# Mutations in a minibinder against mRNA interferase YafQ

The target was the bacterial mRNA interferase YafQ.

Target sequence: MTSRSKLTPEVSKQFKKDLKRSRKQGRDITSLRTLMEKLTSQENLDSKYRDHALGGNWKGYRDCHVKPDWLLIYCISSLTIRFERLGSHSELFG

Starting binder: SEKAQELYNQIFAEVGWLYVYYLWTMVEIEHMGGDGKAIEKALEQAARDVKTFLEAVARLLAQYSPEDAEEAMKKAIEIFKMLFFN

The predicted pose of the binder on its target:
């Protein structure tokens, strides 16, 4: 249908650093691109992504698994999607 | 106008995605260093990303009057300059 098809993306300064670190670690950036595109288009996600809401200090954010132990932290508000963090559980929460 | 603002908001989202694709390309180039074959591959992906962007913008512009499209594009070009050229 003709509704707005894509959210406007934002990336945090730390996300940019997280992305560089992930690439140095040999992570598959193509898989990340695919997931980010799915999220922006608000597609239903396959259960393998284990997309879920976070609580506590991260209230309002969601955690999505690009791969086992490679997490994408993001939030959607109004017409935007903000990509906040990217990394392993220990790097982001540890 | 309201129609021009609506169009601008949609183009702005597409410019935002082009910027994200640019970040991915820069990360790949930085990682690959002097590997010419790897850099060529990253640039081929960047070309596909630009094509996707141009096709999306063309589709949006086709849905609006020339007057609204011109007004929206003037605003969008300024944001594009700020994001990519300062």
């Amino acid at each position: 249908m003709t509704s707005r098809s894509k959210l406007t993306p934002e990336v945090s300064k730390q996300f940019k650093k997280d992305l560089k670190r992930s690439r140095k670690q040999g992570r598959d950036i193509t898989s990340l691109r695919t997931l980010m595109e799915k999220l922006t288009s608000q597609e239903n996600l396959d259960s393998k992504y284990r997309d879920h809401a976070l609580g506590g200090n991260w209230k309002g954010y969601r955690d999505c698994h690009v791969k086992p132990d490679w997490l994408l932290i993001y939030c959607i508000s109004s017409l935007t999607i903000r990509f906040e963090r990217l990394g392993s559980h220990s790097e982001l929460f540890g | 106008s309201e129609k021009a603002q609506e169009l601008y908001n949609q183009i702005f989202a597409e410019v935002g995605w082009l910027y994200v694709y640019y970040l991915w390309t820069m990360v790949e180039i930085e990682h690959m260093g002097g590997d010419g074959k790897a850099i060529e591959k990253a640039l081929e992906q960047a070309a596909r990303d630009v094509k996707t962007f141009l096709e999306a913008v063309a589709r949006l512009l086709a849905q609006y009057s020339p007057e609204d499209a011109e007004e929206a594009m003037k605003k969008a070009i300024e944001i594009f300059k700020m994001l990519f050229f300062n």

All structures and outcomes here are predictions, with no experimental measurement behind them.

## Round 1: W24F

Trp24, on the binder's first helix, lay against the target's Leu19, Ile29, Arg33 and Met36. With phenylalanine there, predicted affinity increased, and this became the working design. Phe24 kept those neighbours and added Leu32, suggesting that the smaller ring settled better into this largely hydrophobic pocket.

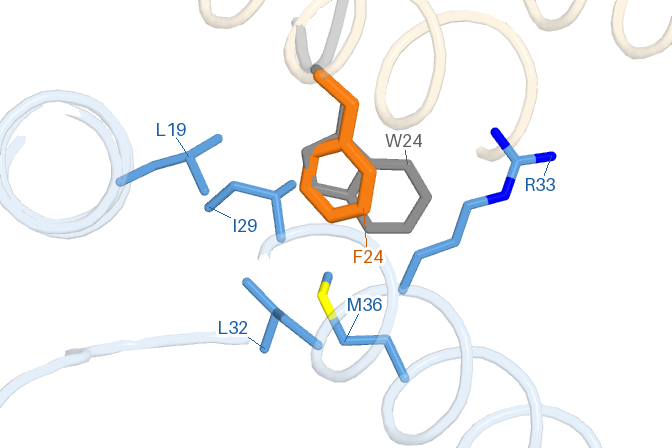
W24F among target Leu19, Ile29, Leu32, Arg33 and Met36, with the old side chain gray, the new one orange and target residues blue. These views use one predicted model apiece and draw its polar contacts as dashes; some don't hold up in repeat predictions, and the text doesn't count them.

## Round 2: E14M+F24Y

Glu14, also on the first helix, formed a salt bridge with target Lys6, while Phe24 occupied the pocket. The modelled interface deteriorated, and the pair was dropped. Met14 found no stable partner, and Tyr24 lost target Leu19 and Leu32. A hydroxyl may be unwelcome among these leucines, though neither mutation was tested alone.

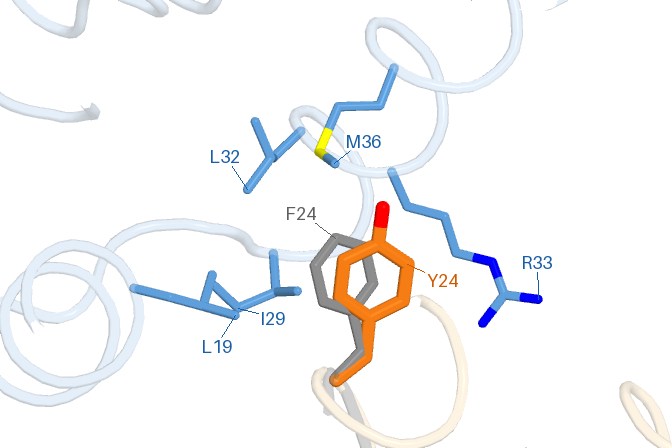
F24Y with target Leu19, Ile29, Leu32, Arg33 and Met36.

## Round 3: F24R

Arginine replaced Phe24 amid the pocket's hydrophobic side chains. The variant was far less likely to bind, by the model, and was discarded. It could not be placed reliably on the target, probably because burying a charge beside target Arg33 is costly.

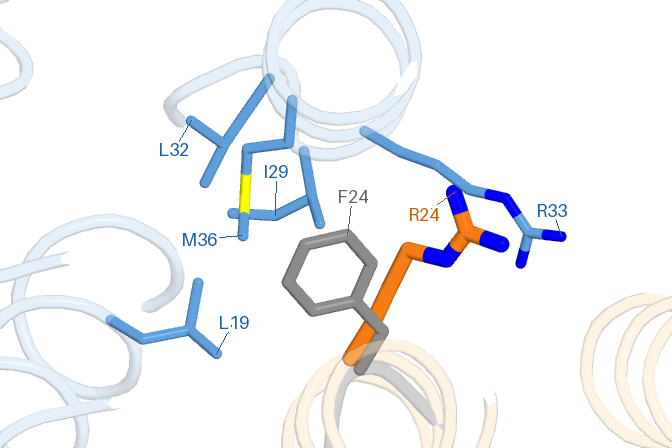
F24R laid onto the working design's pose, with target Leu19, Ile29, Leu32, Arg33 and Met36.

## Round 4: E30Y

Glu30, late in the first helix, rested against target Lys20 and paired with its charge. Tyrosine left predicted affinity about the same and was not kept. Tyr30 made no lasting contact, so the salt bridge apparently contributed little.

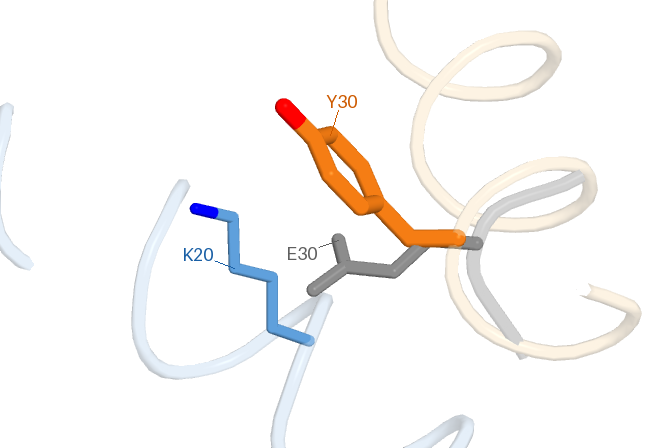
E30Y beside target Lys20.

## Round 5: E28Y

The binder's Glu28 lay along target Arg23 in a salt bridge. Predicted affinity was lower with tyrosine, so glutamate stayed. Tyr28 touched target Arg23 and Ile29 and hydrogen-bonded to Thr30, while binder His31 met target Lys24 but lost its hydrogen bond to Arg23. The new contacts seemingly did not repay the polar interactions lost at that arginine.

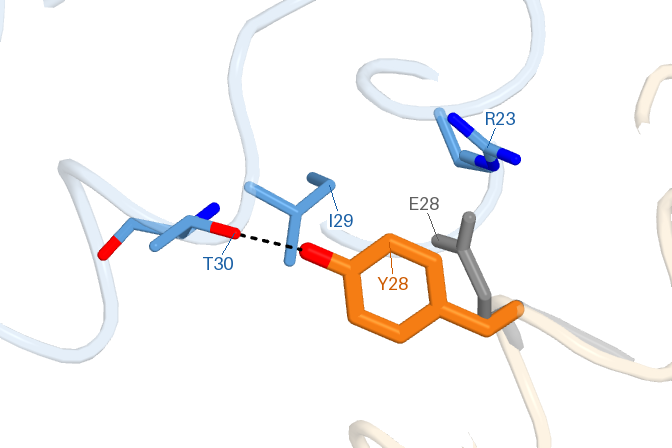
E28Y with target Arg23, Ile29 and Thr30.

## Round 6: A13G+Y21E

On the first helix, Ala13 touched target Thr8, and Tyr21 lay against target Arg33 and Glu37, hydrogen-bonding to the latter. Predicted affinity decreased sharply, and neither mutation was retained. Gly13 only grazed target residues 6 to 9, Glu21 paired with Arg33, and among other shifts binder Trp17 lost its hydrogen bond to the backbone of target Leu7. Glycine may have loosened the helix, or Glu37 may have repelled the new carboxylate.

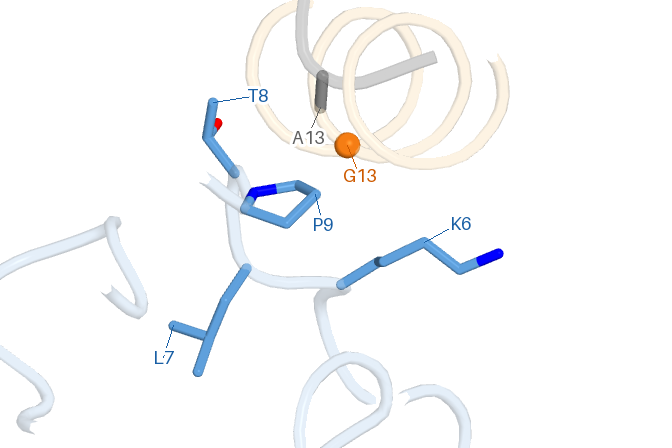
A13G with target Lys6, Leu7, Thr8 and Pro9.

## Round 7: D49Q

Asp49 reached from the binder's second helix to form a salt bridge with target Arg33. Glutamine was about equal by the score, and the working design stood. Gln49 had no persistent partner, and contacts shifted around binder Trp17 and Glu28. This bridge, too, looked dispensable.

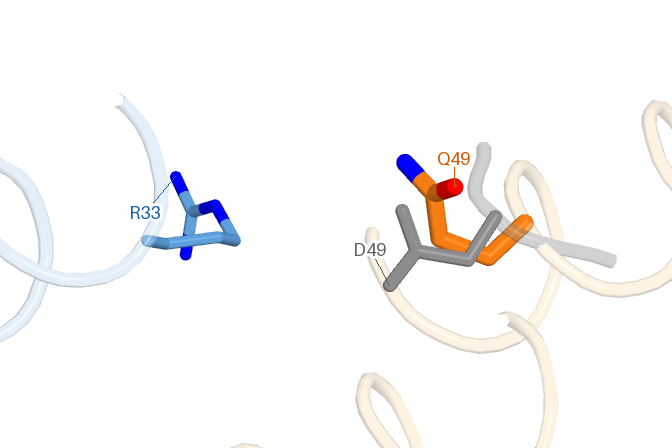
D49Q beside target Arg33.

## Round 8: E30D

This mutation shortened Glu30, the partner of target Lys20, while preserving its charge. Predicted affinity hardly moved, and glutamate remained. Asp30 no longer held the lysine, consistent with an ion pair that water can readily replace.

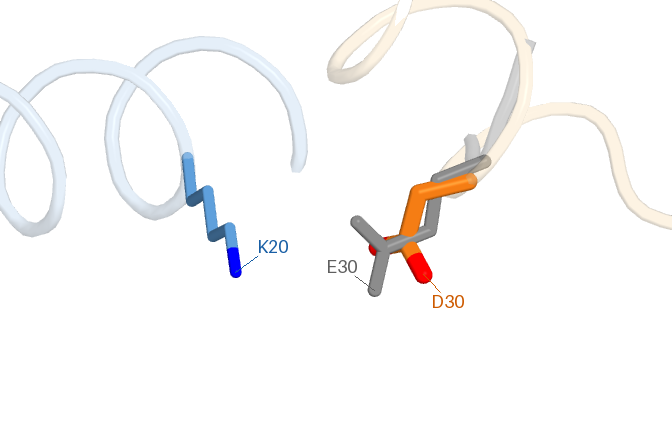
E30D beside target Lys20.

## Round 9: H31D

His31, near the end of the first helix, leaned on target Arg23 and hydrogen-bonded to it. The aspartate variant was about as likely to bind, by the model, and was not adopted. Asp31 stayed against Arg23 and formed a salt bridge, plausibly an even trade of polar interactions.

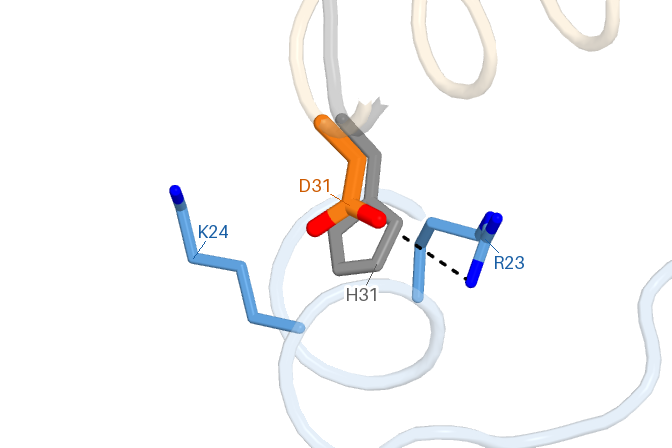
H31D with target Arg23 and Lys24.

## Round 10: Y19R+V27S

Binder Tyr19 hydrogen-bonded to target Lys16, and binder Val27 nestled among target Leu19, Lys20 and Arg23. The double mutant was inferior by the score and was set aside. Arg19 held no partner, while Ser27 hydrogen-bonded to Arg23 but gave up Leu19 and Lys20. Binder Glu28 also lost its salt bridge. Either reduced hydrophobic packing or a positive charge near Lys16 could have been responsible.

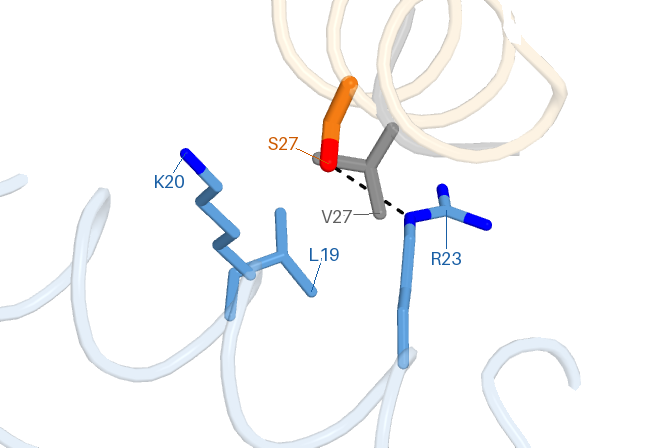
V27S with target Leu19, Lys20 and Arg23.

## Round 11: F12K

Phe12, on the first helix, rested on Thr8 in a target strand. The modelled interface improved with lysine, which joined Phe24 in the working design. Lys12 touched the same threonine, so the contacts do not explain the gain. A charged side chain might simply suit a partly exposed position better.

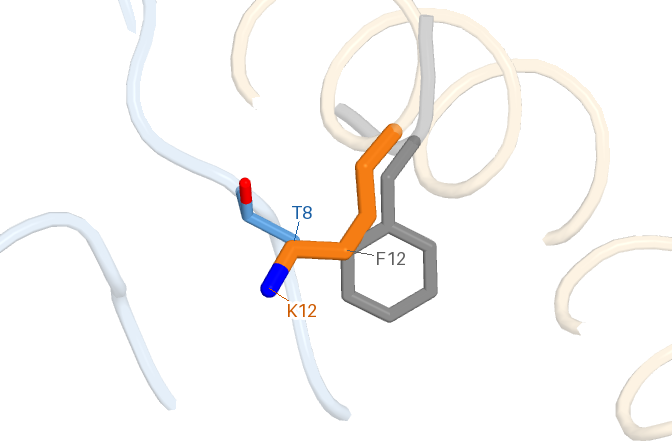
F12K beside target Thr8.

## Round 12: F24L

Leucine took the place of Phe24, whose pocket contacts extended to target Leu32 and Met36. Predicted affinity decreased, so phenylalanine was retained. Leu24 kept target Leu19, Ile29 and Arg33 but missed those two, and binder Glu14 and Tyr21 lost their polar links to the target. Hydrophobicity alone was apparently insufficient without the ring's reach.

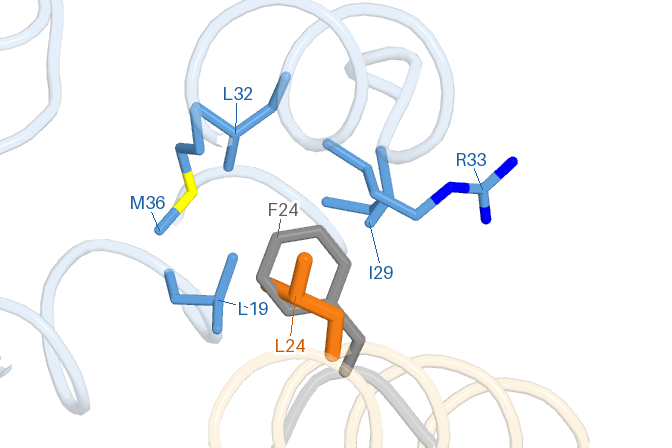
F24L with target Leu19, Ile29, Leu32, Arg33 and Met36.

## Round 13: M32Q

Met32, at the end of the first helix, only brushed target Arg23. Glutamine made no real difference to predicted affinity and was not carried forward. Gln32 was just as peripheral, which probably explains the tolerance, although binder Glu28 stopped packing against Arg23.

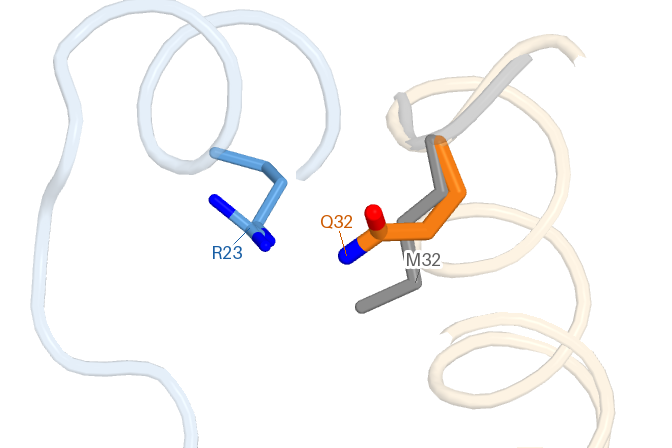
M32Q near target Arg23.

## Round 14: E30D

Binder Glu30, still paired with target Lys20, was shortened again, now with Lys12 present. The result was level by the score, leaving the working design unchanged. Asp30 lost the bridge as before, evidently at little cost.

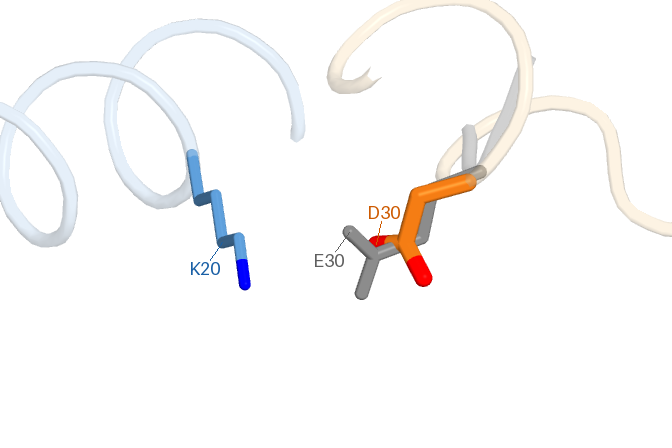
E30D with target Lys20.

## Round 15: F24D

Aspartate replaced the Phe24 ring that spanned the target pocket from Leu19 to Met36. Predicted affinity was far lower, and the mutation was rejected. No trustworthy binding arrangement emerged. A short carboxylate would presumably leave the pocket unfilled and be costly to strip of water, even with target Arg33 nearby.

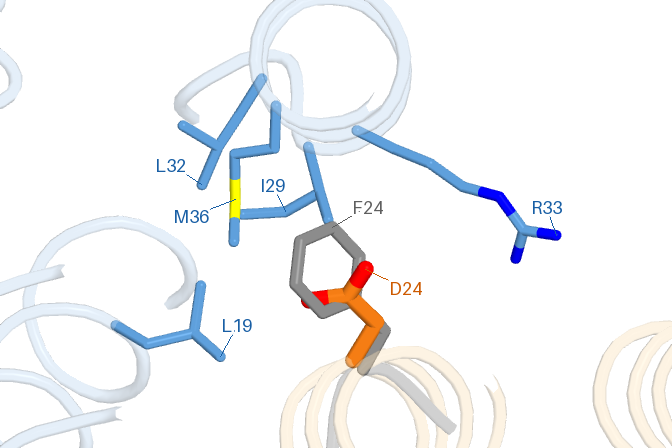
F24D laid onto the working design's pose, with target Leu19, Ile29, Leu32, Arg33 and Met36.

## Round 16: E14L+M32Q

Binder Glu14 paired with target Lys6, while binder Met32 skimmed target Arg23. Changing both left predicted affinity essentially unchanged, and neither was kept. Leu14 made no regular contact, and Gln32 stayed marginal. Since M32Q alone was neutral, the Lys6 bridge seemed expendable, which hints that Tyr24 was the larger problem in round 2.

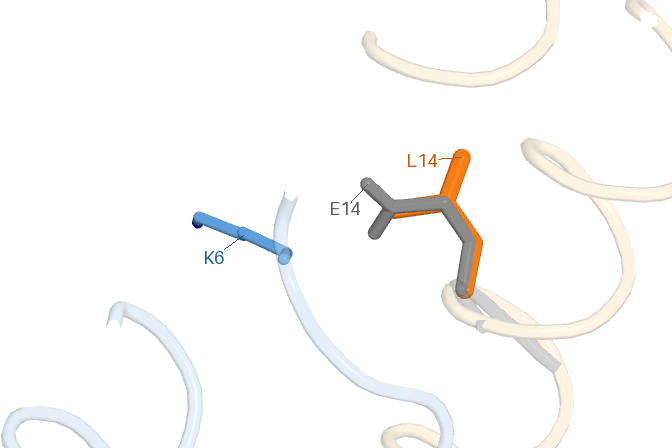
E14L beside target Lys6.

## Round 17: Y21L+I79Y

Binder Tyr21 contacted target Arg33 and Glu37, whereas Ile79, on the binder's third helix, had no consistent target contact. Predicted affinity was higher, and both mutations entered the working design. Leu21 kept Arg33 but relinquished Glu37 and its hydrogen bond, and Tyr79 lightly touched target Thr8 and Pro9. Binder Ala13, Trp17 and Glu28 each lost some packing. These contacts offer no clear reason for the gain, and neither mutation can be credited separately.

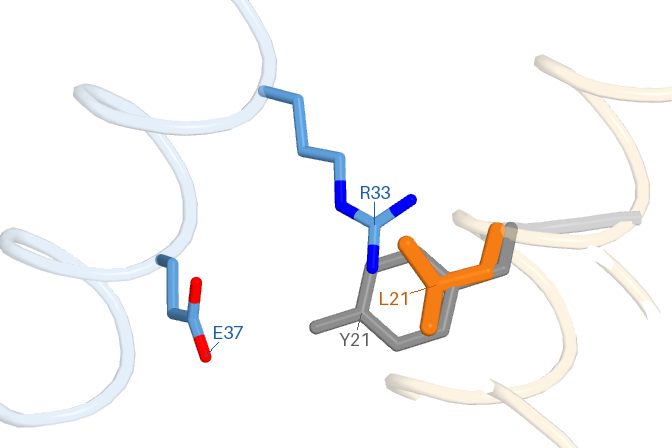
Y21L with target Arg33 and Glu37.

## The resulting design: F12K+Y21L+W24F+I79Y

The best design came from round 17 and was far superior to the start by the score.

Final sequence: SEKAQELYNQIKAEVGWLYVLYLFTMVEIEHMGGDGKAIEKALEQAARDVKTFLEAVARLLAQYSPEDAEEAMKKAIEYFKMLFFN

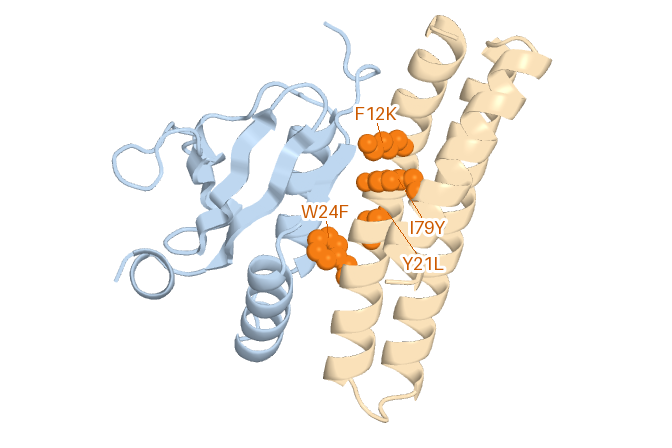
The final complex, with the target pale blue, the binder pale orange and the side chains from F12K+Y21L+W24F+I79Y as orange spheres.

## What YafQ wants from a binder

The predictions favored an interface carried by the binder's first helix, with phenylalanine at position 24 in the pocket formed by target Leu19, Ile29, Leu32, Arg33 and Met36. Tryptophan and leucine were inferior there, tyrosine probably so, and either charge was strongly disfavored. Binder Trp17, Val20, Leu23 and Val27 supplied the surrounding hydrophobic packing, though none was mutated alone.

Around this core, the model preferred lysine to phenylalanine at binder position 12, glutamate to tyrosine at 28 opposite target Arg23, and Leu21 together with Tyr79. Binder positions 14, 30, 31, 32 and 49 tolerated substitution, so several salt bridges appeared optional. The combinations to avoid, by the predictions, were glycine at 13 with glutamate at 21, and arginine at 19 with serine at 27.